Biochemist: Our target is a DUF411 domain-containing protein from Azospirillaceae, and the site poses an awkward problem. One helix offers the cations R93, K96 and R97, then L99, A100 and the acidic E101, and a loop follows with R102, P103 and A104. F25 and D82 lie nearby. A binder must answer positive charge, one acid and small greasy patches all at once. Here is the target.
Target: MRTDAMRSFKTLALALALTTPAGAFAATLHKTPGCGCCEDHAEHLRQNGIAVTSVESPDLDRLRAAHGVPEELVGCHMLEIDGYVVEGHVSARTIKRLLAERPAVKGISMPGMPTGSPGMGGPKTEPFVIHSFGGADGQAVYEVE
The starting binder is an antibody Fv, numbered sequentially along each chain.
Starting VH and VL: VH: EVQLVESGGGLIQPGGSLRLSCVVSGFNVSRNAMSWIRQAPGKGLEWVSVIYLNGGTSYADSVKGRFTISRDSSQNTLYLQMNSLRAEDTAVYYCARTNIEPDAWGQGTLVTVSS VL: DIQMTQSPSPLSASVGDRVTITCQASQDKAILVNWYQQKPGKAPKLLIHDTDILQAGVPSRFSGSGSGTDFTFTISSLQPEDIATYYCQQITSKTRTFGGGTKVEIK

Predicted structure:
């Protein structure tokens, strides 16, 4: 699969010895410094079998842009998992669906910080709409939690 | 109505090749993770291969290098190319969509590998 | 590939009994663990997805639980129509391995 128009067939930056870490997935959660709900979401994922390393990323918006997260779909933090981008407080169950189906999209997002979503306090008072992005069909509803 | 229909099974000698087909109706073969799962007579289920929505594939160790899963969106058909067949490949082969909801299975097609 | 060791097999029980089937994975790498029912001459049917989620239309007497490498499937009160073979399946990043199956019979 040729992913990037980068550039060329035999290019360089191959030094991507991005080896898979020990364990099933290389899951990295990018958050702003001091984000408690981000870390609570990371713990929700760990408790559900998703191994997550949290990384502080002071310029998270630049990272989102580089990964193609649309401005209207920005959530609390950004997870990278097995070639997918997961923006915001998406539940472990929806992430597992993503990995079991492997849709032809760049990622999924739960915009904002809905009360009652994984890692957030308070009661759930509304459905959580998760959107996919970066696929041939543009943005679409992926799941409603 | 969701329907999956396998074909292409039969009797083949060891070392031979067969291609199984699964014609799908009621959903798009390319918008679902699709699997081949087999069951030897009197035995349990054994996963064989999967092709994901993004086109990636995975195989059980027992068939890796010998079997190839593919699909043709224009014909809404899933395929399993089976090469270098062995007696232990004798089984009913199911094509299936076993993602979250709802699961759908074909009736199976029998492959017998025997001298 | 990851092995899924399923027990007991076979299992005999009376109508009304609580039936418990276990699966143990050789490694803790599951994304999902599913449970299927297969009746003679039929294709399998998914009953439980992701350890404990009942599929639509599946009776509430069926349940699942577990984590890590140890998973359990329970029929709270066995009914005559539950005579079947039951399979667990572990889905990891690369594999979708089934357990060996448990044939449930009425004694």
């Amino acid at each position: 699969m040729r992913t990037d128009a980068m550039r060329s067939f035999k290019t360089l930056a191959l030094a991507l010895a991005l080896t898979t870490p020990a364990g099933a997935f290389a899951a990295t959660l990018h958050k702003t410094p001091g984000c408690g709900c981000c870390e609570d979401h990371a713990e929700h994922l760990r408790q559900n079998g998703i191994a997550v390393t949290s990384v502080e990323s002071p310029d998270l918006d630049r990272l989102r842009a580089a990964h193609g997260v649309p401005e209207e779909l920005v959530g609390c933090h950004m997870l990278e998992i097995d070639g997918y981008v997961v923006e915001g407080h998406v539940s472990a169950r929806t992430i597992k669906r993503l990995l079991a189906e492997r849709p032809a999209v760049k990622g999924i997002s739960m915009p904002g910080m809905p009360t009652g979503s994984p890692g957030m306090g308070g009661p759930k008072t509304e459905p959580f709409v998760i959107h996919s992005f970066g696929g041939a069909d543009g943005q679409a509803v992926y799941e409603v939690e | 109505e969701v329907q999956l229909v396998e074909s292409g099974g039969g009797l083949i000698q060891p070392g031979g090749s067969l291609r199984l087909s699964c014609v799908v109706s009621g959903f798009n073969v390319s918008r679902n993770a699709m699997s081949w799962i087999r069951q030897a007579p009197g035995k349990g289920l054994e996963w064989v291969s999967v092709i994901y929505l993004n086109g990636g594939t995975s195989y059980a160790d027992s068939v890796k290098g010998r079997f190839t899963i593919s699909r043709d969106s224009s014909q809404n058909t899933l395929y399993l190319q089976m090469n270098s067949l062995r007696a232990e490949d004798t089984a009913v082969y199911y094509c299936a969509r076993t993602n979250i909801e709802p699961d759908a299975w074909g009736q199976g097609t029998l492959v017998t590998v025997s001298s | 590939d990851i092995q899924m060791t399923q027990s007991p097999s076979p299992l005999s029980a009376s109508v009304g009994d609580r039936v418990t089937i276990t699966c143990q994975a050789s490694q803790d790498k599951a994304i999902l663990v599913n449970w299927y029912q297969q009746k003679p001459g039929k294709a399998p049917k998914l009953l439980i997805h992701d350890t404990d989620i009942l599929q639509a239309g599946v009776p509430s007497r069926f349940s699942g639980s577990g984590s890590g490498t140890d998973f359990t499937f329970t029929i709270s009160s066995l009914q005559p129509e539950d005579i079947a073979t039951y399979y667990c399946q572990q889905i990891t990043s690369k594999t979708r391995t089934f357990g060996g199956g448990t044939k449930v019979e009425i004694k």
How does it engage the site?

Structural biologist: In VH, CDR-H2 does most of the work. Y52 packs against target A100, E101 and R102, while L53 and N54 pair backbone to backbone with E101 and R102. In VL, D50 and D52 form salt bridges with the cationic helix, I31 and L32 add apolar contact, and the R96 side chain hydrogen-bonds to the backbone of A100. Structures and outcomes alike are computed, not measured: each ranking reflects how a structure prediction model scores that variant's interface.

Biochemist: The first round pairs two VL edits, I31L in CDR-L1 and K94Y in CDR-L3. I31 packs on target F25 and K96; K94 has no steady contact. What happens?

Structural biologist: The variant ranks far lower, so the parent sequence stays. The model settles on no reliable binding pose, which leaves no new contacts to read. Leucine is about as greasy as isoleucine, and the old contacts don't explain so large a predicted loss.

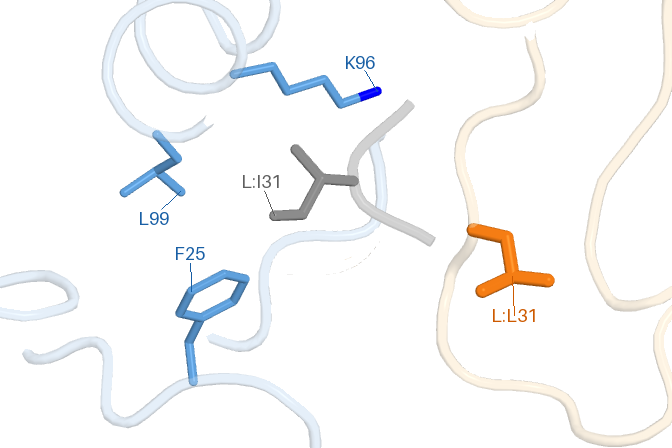
VL I31L placed on the parent pose, with the old side chain in gray, the new one in orange and target residues F25, K96 and L99 in blue. These views use one predicted model apiece and draw its polar contacts as dashes; the text counts only contacts that most of the models share.

Biochemist: Next come VH R31E in CDR-H1 and VL S93G in CDR-L3. R31 makes a salt bridge with target D137. S93 packs on F25, and its backbone hydrogen-bonds to R102.

Structural biologist: Together they are predicted to impair binding severely, and the parent sequence is unchanged. Again the modelled pose is too uncertain to yield contacts. R31E would set an acid near an acid, a likely source of repulsion, but S93G may share the blame.

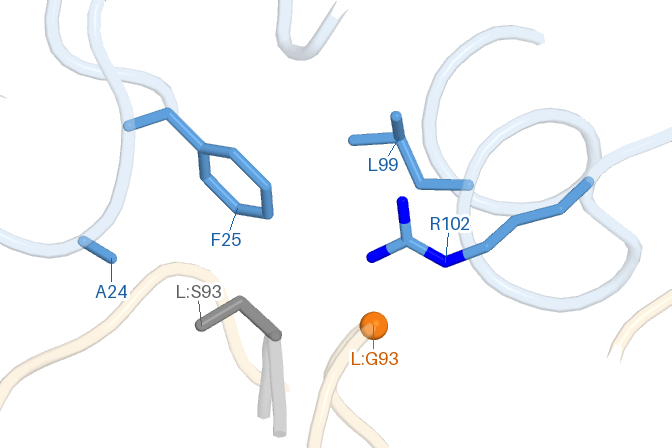
VL S93G placed on the parent pose, with target residues A24, F25, L99 and R102.

Biochemist: S93G returns in the next round, this time with VH Y52P in CDR-H2. Y52 is the residue lying across A100, E101 and R102.

Structural biologist: Another large predicted loss, with no dependable pose and no change of parent. Proline lacks the broad aromatic ring that covers those three target residues, which may matter here. Since S93G is present too, neither edit can be singled out.

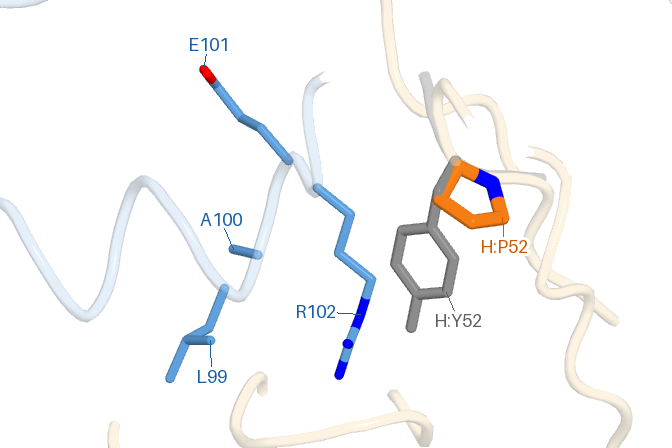
VH Y52P placed on the parent pose, with target residues L99, A100, E101 and R102.

Biochemist: What if Y52 keeps its ring? The round combines VH Y52F with L53F. L53 packs on target E101 and P103 as well as pairing through its backbone with E101.

Structural biologist: The pair ranks far lower, and the parent sequence stands. No trustworthy contacts emerge. Y52F removes only a hydroxyl, while L53F adds bulk; the bulk may be poorly tolerated, though the round doesn't separate the two.

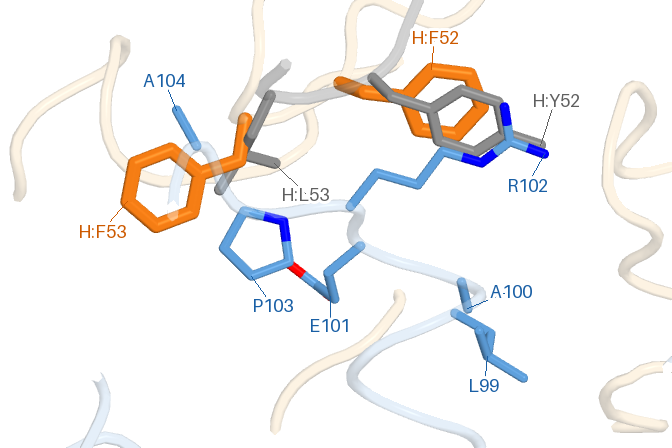
VH Y52F and L53F, with target residues L99, A100, E101, R102, P103 and A104.

Biochemist: Three edits now: VH L53Y and N54F in CDR-H2, and VL I53A in CDR-L2. N54 packs on target R102 and A104 and shares a backbone pairing with R102; I53 packs on R93.

Structural biologist: This variant is predicted to bind far more weakly, so none of the three is kept. The pose is unresolved. Two large rings side by side could crowd the loop, while I53A gives up apolar surface; the model can't say which counts more.

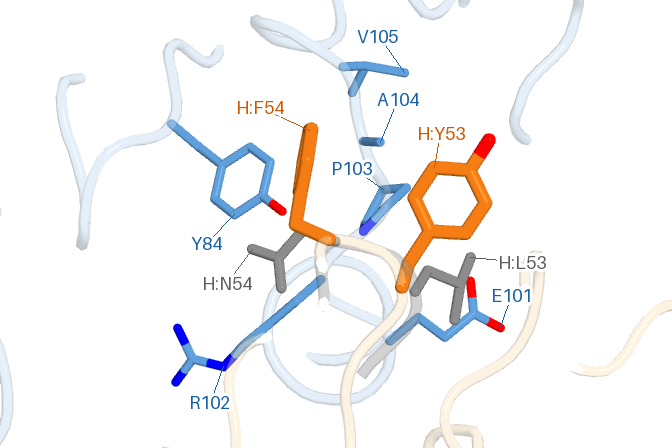
VH L53Y and N54F placed on the parent pose, with target residues Y84, E101, R102, P103, A104 and V105.

Biochemist: The next round joins VH L53W to VL D50F. D50, in CDR-L2, forms salt bridges with both R93 and K96.

Structural biologist: The ranking drops a long way, and the parent sequence holds. No confident contacts can be listed. D50F replaces a negative charge facing two cations with a neutral ring, a plausible cost, although the bulky L53W could contribute.

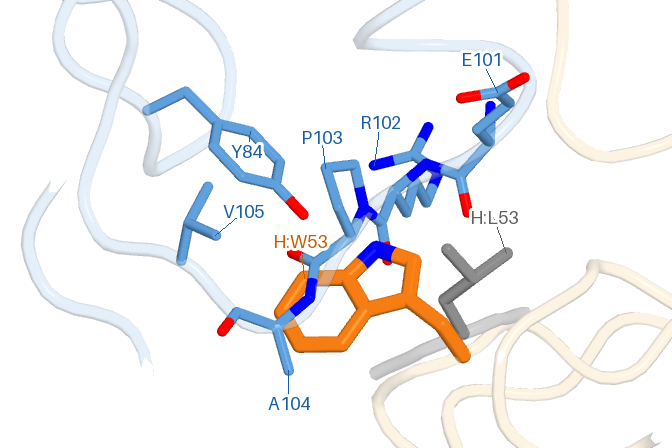
VH L53W placed on the parent pose, with target residues Y84, E101, R102, P103, A104 and V105.

Biochemist: Now VH N99S in CDR-H3 goes with VL I31L and L32F in CDR-L1. N99 only grazes target E101. I31 packs on F25 and K96, and L32 on K96.

Structural biologist: The trio ranks higher, and all three edits enter the parent sequence. L31 now packs on L99 and hydrogen-bonds through its backbone to K96; F32 covers K96 and A100; S99 still just grazes E101. The wider aromatic surface of F32 may help, but the gain belongs to the set. I31L also appears in the first round's loss, so its effect seems to depend on its partners.

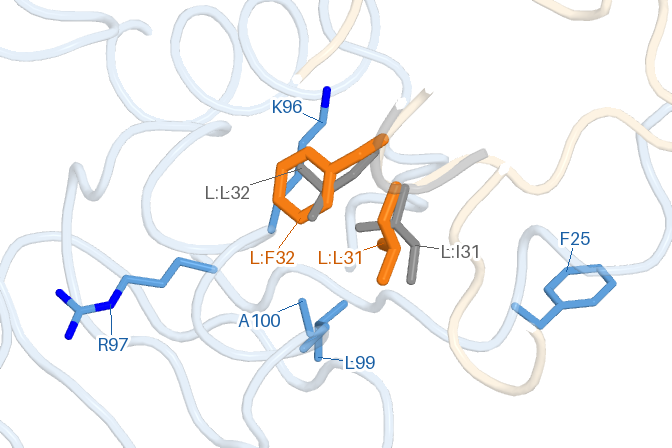
VL I31L and L32F, with target residues F25, K96, R97, L99 and A100.

Biochemist: On that parent, the round tests VH N54M and VL I53Y. N54 still sits against R102 and A104, and I53 against R93.

Structural biologist: Predicted binding falls sharply, and neither edit is carried forward. With no settled pose, the cause is open. N54M swaps a polar side chain for a greasy one beside charged R102, which may suit it badly.

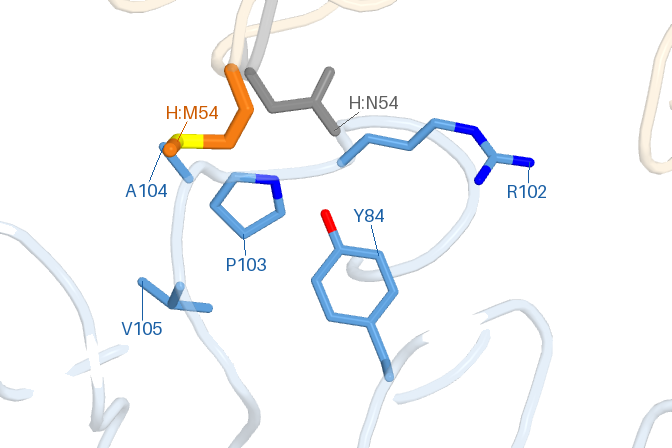
VH N54M placed on the parent pose, with target residues Y84, R102, P103, A104 and V105.

Biochemist: The same VH position changes again, with N54Y, alongside VL D50L. D50 is still bridging R93 and K96.

Structural biologist: A large predicted loss, and the parent sequence remains. Contacts can't be read with confidence. D50L, like D50F, removes the charge that answers the helix cations, a likely penalty that N54Y may add to.

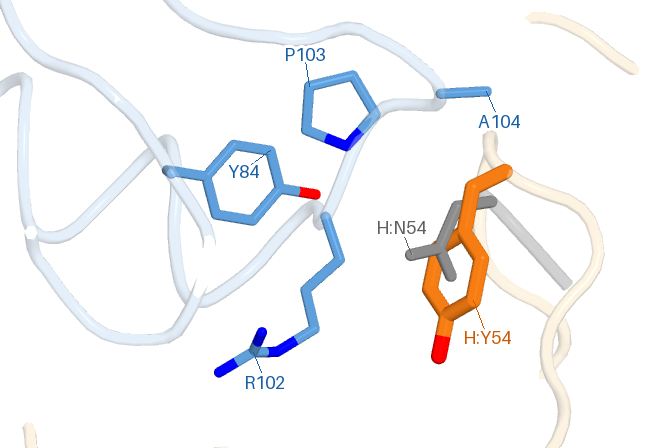
VH N54Y, with target residues Y84, R102, P103 and A104.

Biochemist: Three edits at the edge follow: VH R31K, VL K29N in CDR-L1 and VL T92S in CDR-L3. In this parent, R31 merely brushes target D137, and K29 and T92 have no steady contact.

Structural biologist: This set is predicted to improve binding, and all three edits are adopted. N29 now packs on target G23, while K31 and S92 hold nothing steadily. A small polar side chain may sit more easily by that glycine than a long lysine, but the round can't isolate the benefit.

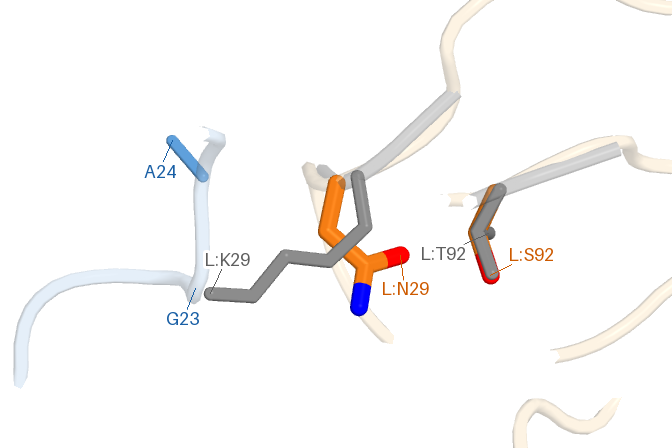
VL K29N and T92S, with target residues G23 and A24.

Biochemist: Next are VH S99R, VL D28H and VL F32W. S99 lightly touches A100, D28 lightly touches A22 and G23, and F32 packs on K96 and A100.

Structural biologist: The variant ranks lower, by a plain margin, and the parent sequence keeps its residues. W32 retains contact with K96 and A100, but neighboring L31 no longer packs on L99. R99 grazes A100 and E101, and H28 grazes P21. The larger tryptophan may disturb its neighbor, though the other edits could matter too.

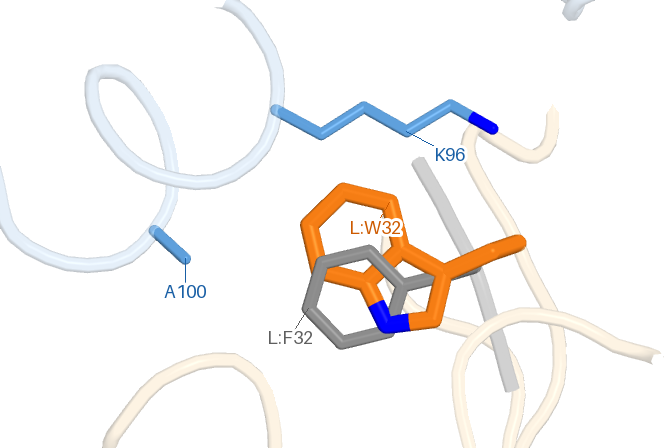
VL F32W, with target residues K96 and A100.

Biochemist: The following round has VH Y52H, VL N29F and VL D52G. Y52 packs on A100, E101 and R102; N29 packs on G23; D52, in CDR-L2, has a salt bridge with R93.

Structural biologist: It is predicted to bind far more weakly, and the parent stays put. H52 gains a hydrogen bond to the backbone of A100 but packs only on R102. F29 moves to A24, G52 touches nothing steadily, and the backbone bond from S93 to R102 disappears. Losing the acid opposite R93 is one likely cost among several changes.

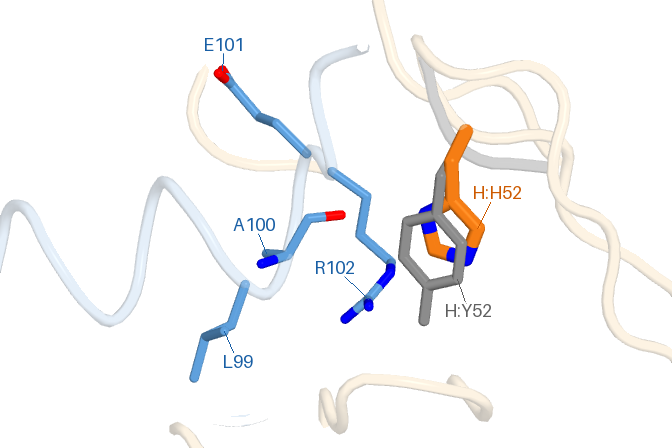
VH Y52H, with target residues L99, A100, E101 and R102.

Biochemist: What about VH A33V in CDR-H1 with VL K94Y? A33 slightly touches A100 and E101, and K94 has no steady partner.

Structural biologist: A predicted gain, so V33 and Y94 join the parent sequence. V33 packs on E101, and Y94 lightly meets D82. It isn't free: D50 loses its bridge to K96, keeping R93, and S93 no longer packs on F25. Valine's extra apolar bulk may fill space beside E101. K94Y, part of the first round's loss, fares differently in this company.

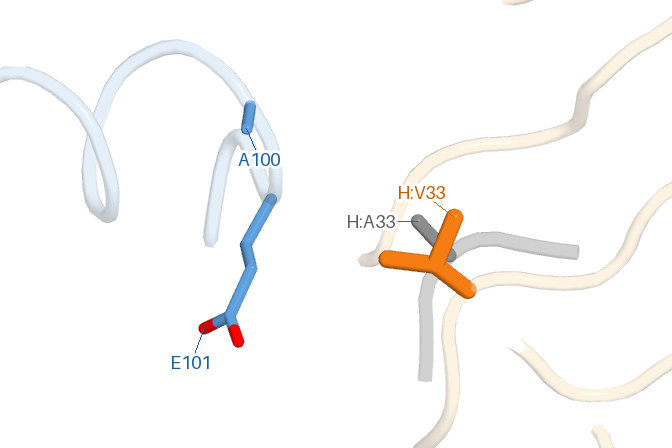
VH A33V, with target residues A100 and E101.

Biochemist: Now VH N54Q with VL D50Y and D52A. N54 holds R102 and A104, and both aspartates form salt bridges with R93.

Structural biologist: The ranking falls far below the parent sequence, which is retained. Q54 reproduces every listed N54 contact, yet the overall pose shifts. Y50 still packs on R93, but A52 has no steady contact, and both salt bridges are gone. Losing two negative charges opposite an arginine is the likeliest reason.

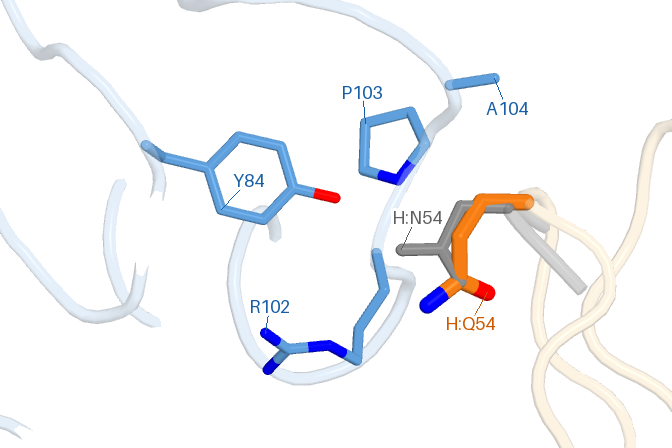
VH N54Q, with target residues Y84, R102, P103 and A104.

Biochemist: The next three are VH N28T in CDR-H1, VH I100T in CDR-H3 and VL Q55E in CDR-L2. Only I100 touches the target, a light brush with E101.

Structural biologist: The variant ranks about level with the parent sequence, which is kept. T100 still brushes E101, and T28 and E55 stay without steady contact. Elsewhere, Y94 gains a hydrogen bond to D82 while D50 stops packing on R93. Altering residues with so little contact may simply change little.

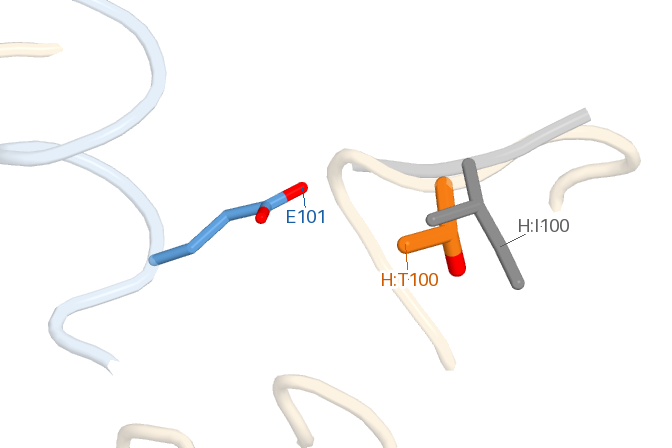
VH I100T, with target residue E101.

Biochemist: CDR-H2 again: VH L53K and N54V, plus VL S93Q. L53 packs on E101 and P103, N54 on R102 and A104, and S93 lightly touches F25, D82 and R102.

Structural biologist: It ranks far lower, and the parent sequence is untouched, even though the contact list looks rich. K53 adds a salt bridge with E101, V54 keeps N54's contacts, and Q93 packs on F25, hydrogen-bonds to D82 and bonds through its backbone to R102. K53 does lose the packing on P103, and Y52 its packing on E101, but those losses don't clearly explain a drop this large.

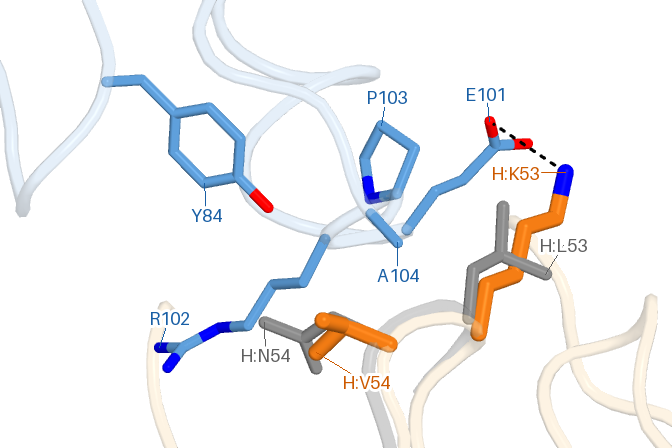
VH L53K and N54V, with target residues Y84, E101, R102, P103 and A104.

Biochemist: Then three CDR-H3 edits, VH T98S, S99H and P102I. S99 lightly touches E101; the other two have no steady contact.

Structural biologist: The set is predicted to bind more tightly, and all three edits are carried forward. H99 packs on E101 and hydrogen-bonds to it, while S98 and I102 remain without steady contact. I100 and VL F32 now pack on R97, and Y94 hydrogen-bonds to D82. In exchange, L31's backbone bond to K96, F32's packing on A100 and D50's packing on R93 are lost. A polar ring facing an acid is a sensible match, though the edits aren't tested apart.

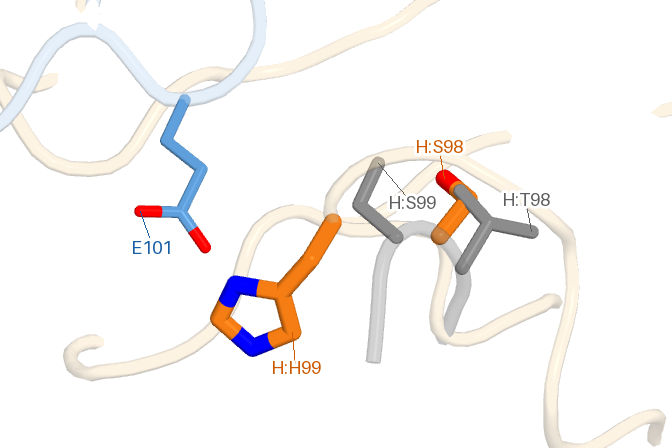
VH T98S and S99H, with target residue E101.

Biochemist: Which sequence ranks best overall?

Structural biologist: This last parent sequence does, far above the starting design in the predictions. It carries VH R31K, A33V, T98S, N99H and P102I, and VL K29N, I31L, L32F, T92S and K94Y.
Best-ranked VH and VL: VH: EVQLVESGGGLIQPGGSLRLSCVVSGFNVSKNVMSWIRQAPGKGLEWVSVIYLNGGTSYADSVKGRFTISRDSSQNTLYLQMNSLRAEDTAVYYCARSHIEIDAWGQGTLVTVSS VL: DIQMTQSPSPLSASVGDRVTITCQASQDNALFVNWYQQKPGKAPKLLIHDTDILQAGVPSRFSGSGSGTDFTFTISSLQPEDIATYYCQQISSYTRTFGGGTKVEIK

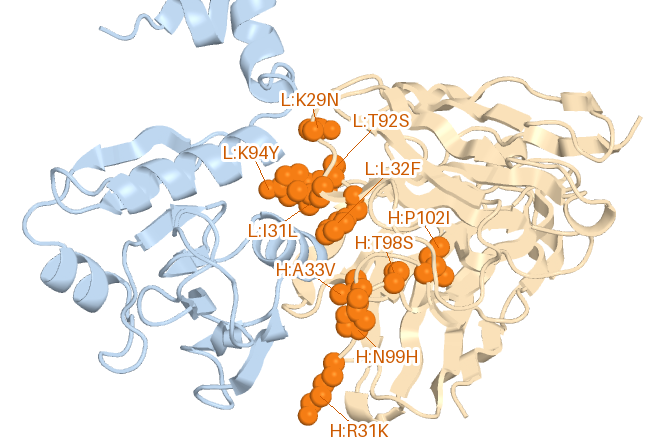
The whole final complex, with the target in pale blue, the binder in pale orange and the side chains that differ from the start as orange spheres.

Biochemist: So what does this target want from a binder?

Structural biologist: The predictions favor keeping CDR-H2 intact: tyrosine at VH 52, leucine at 53 and asparagine at 54. Every replacement tried there sits in a round that ranks far lower, though always with other edits, and some keep their contacts. Acids at VL 50 and 52 suit R93; every neutral replacement falls in a losing round. Near K96 and R97, leucine at VL 31 and phenylalanine at 32 do well together, whereas tryptophan at 32 appears in a weaker set. Around E101, valine at VH 33 and histidine at 99 look favorable, and tyrosine at VL 94 can reach D82, but each arrives with partners. VH 31 accepts lysine, while glutamate there appears only in a loss.

Biochemist: And what should a designer avoid?

Structural biologist: The predictions speak against giving up the acids that face R93, and against reshaping CDR-H2 for one extra contact: K53 gains a salt bridge and its variant still ranks far lower. Glycine or glutamine at VL 93 and alanine or tyrosine at VL 53 also appear only in losing rounds, so serine and isoleucine are the safer choices, with their individual effects unproven.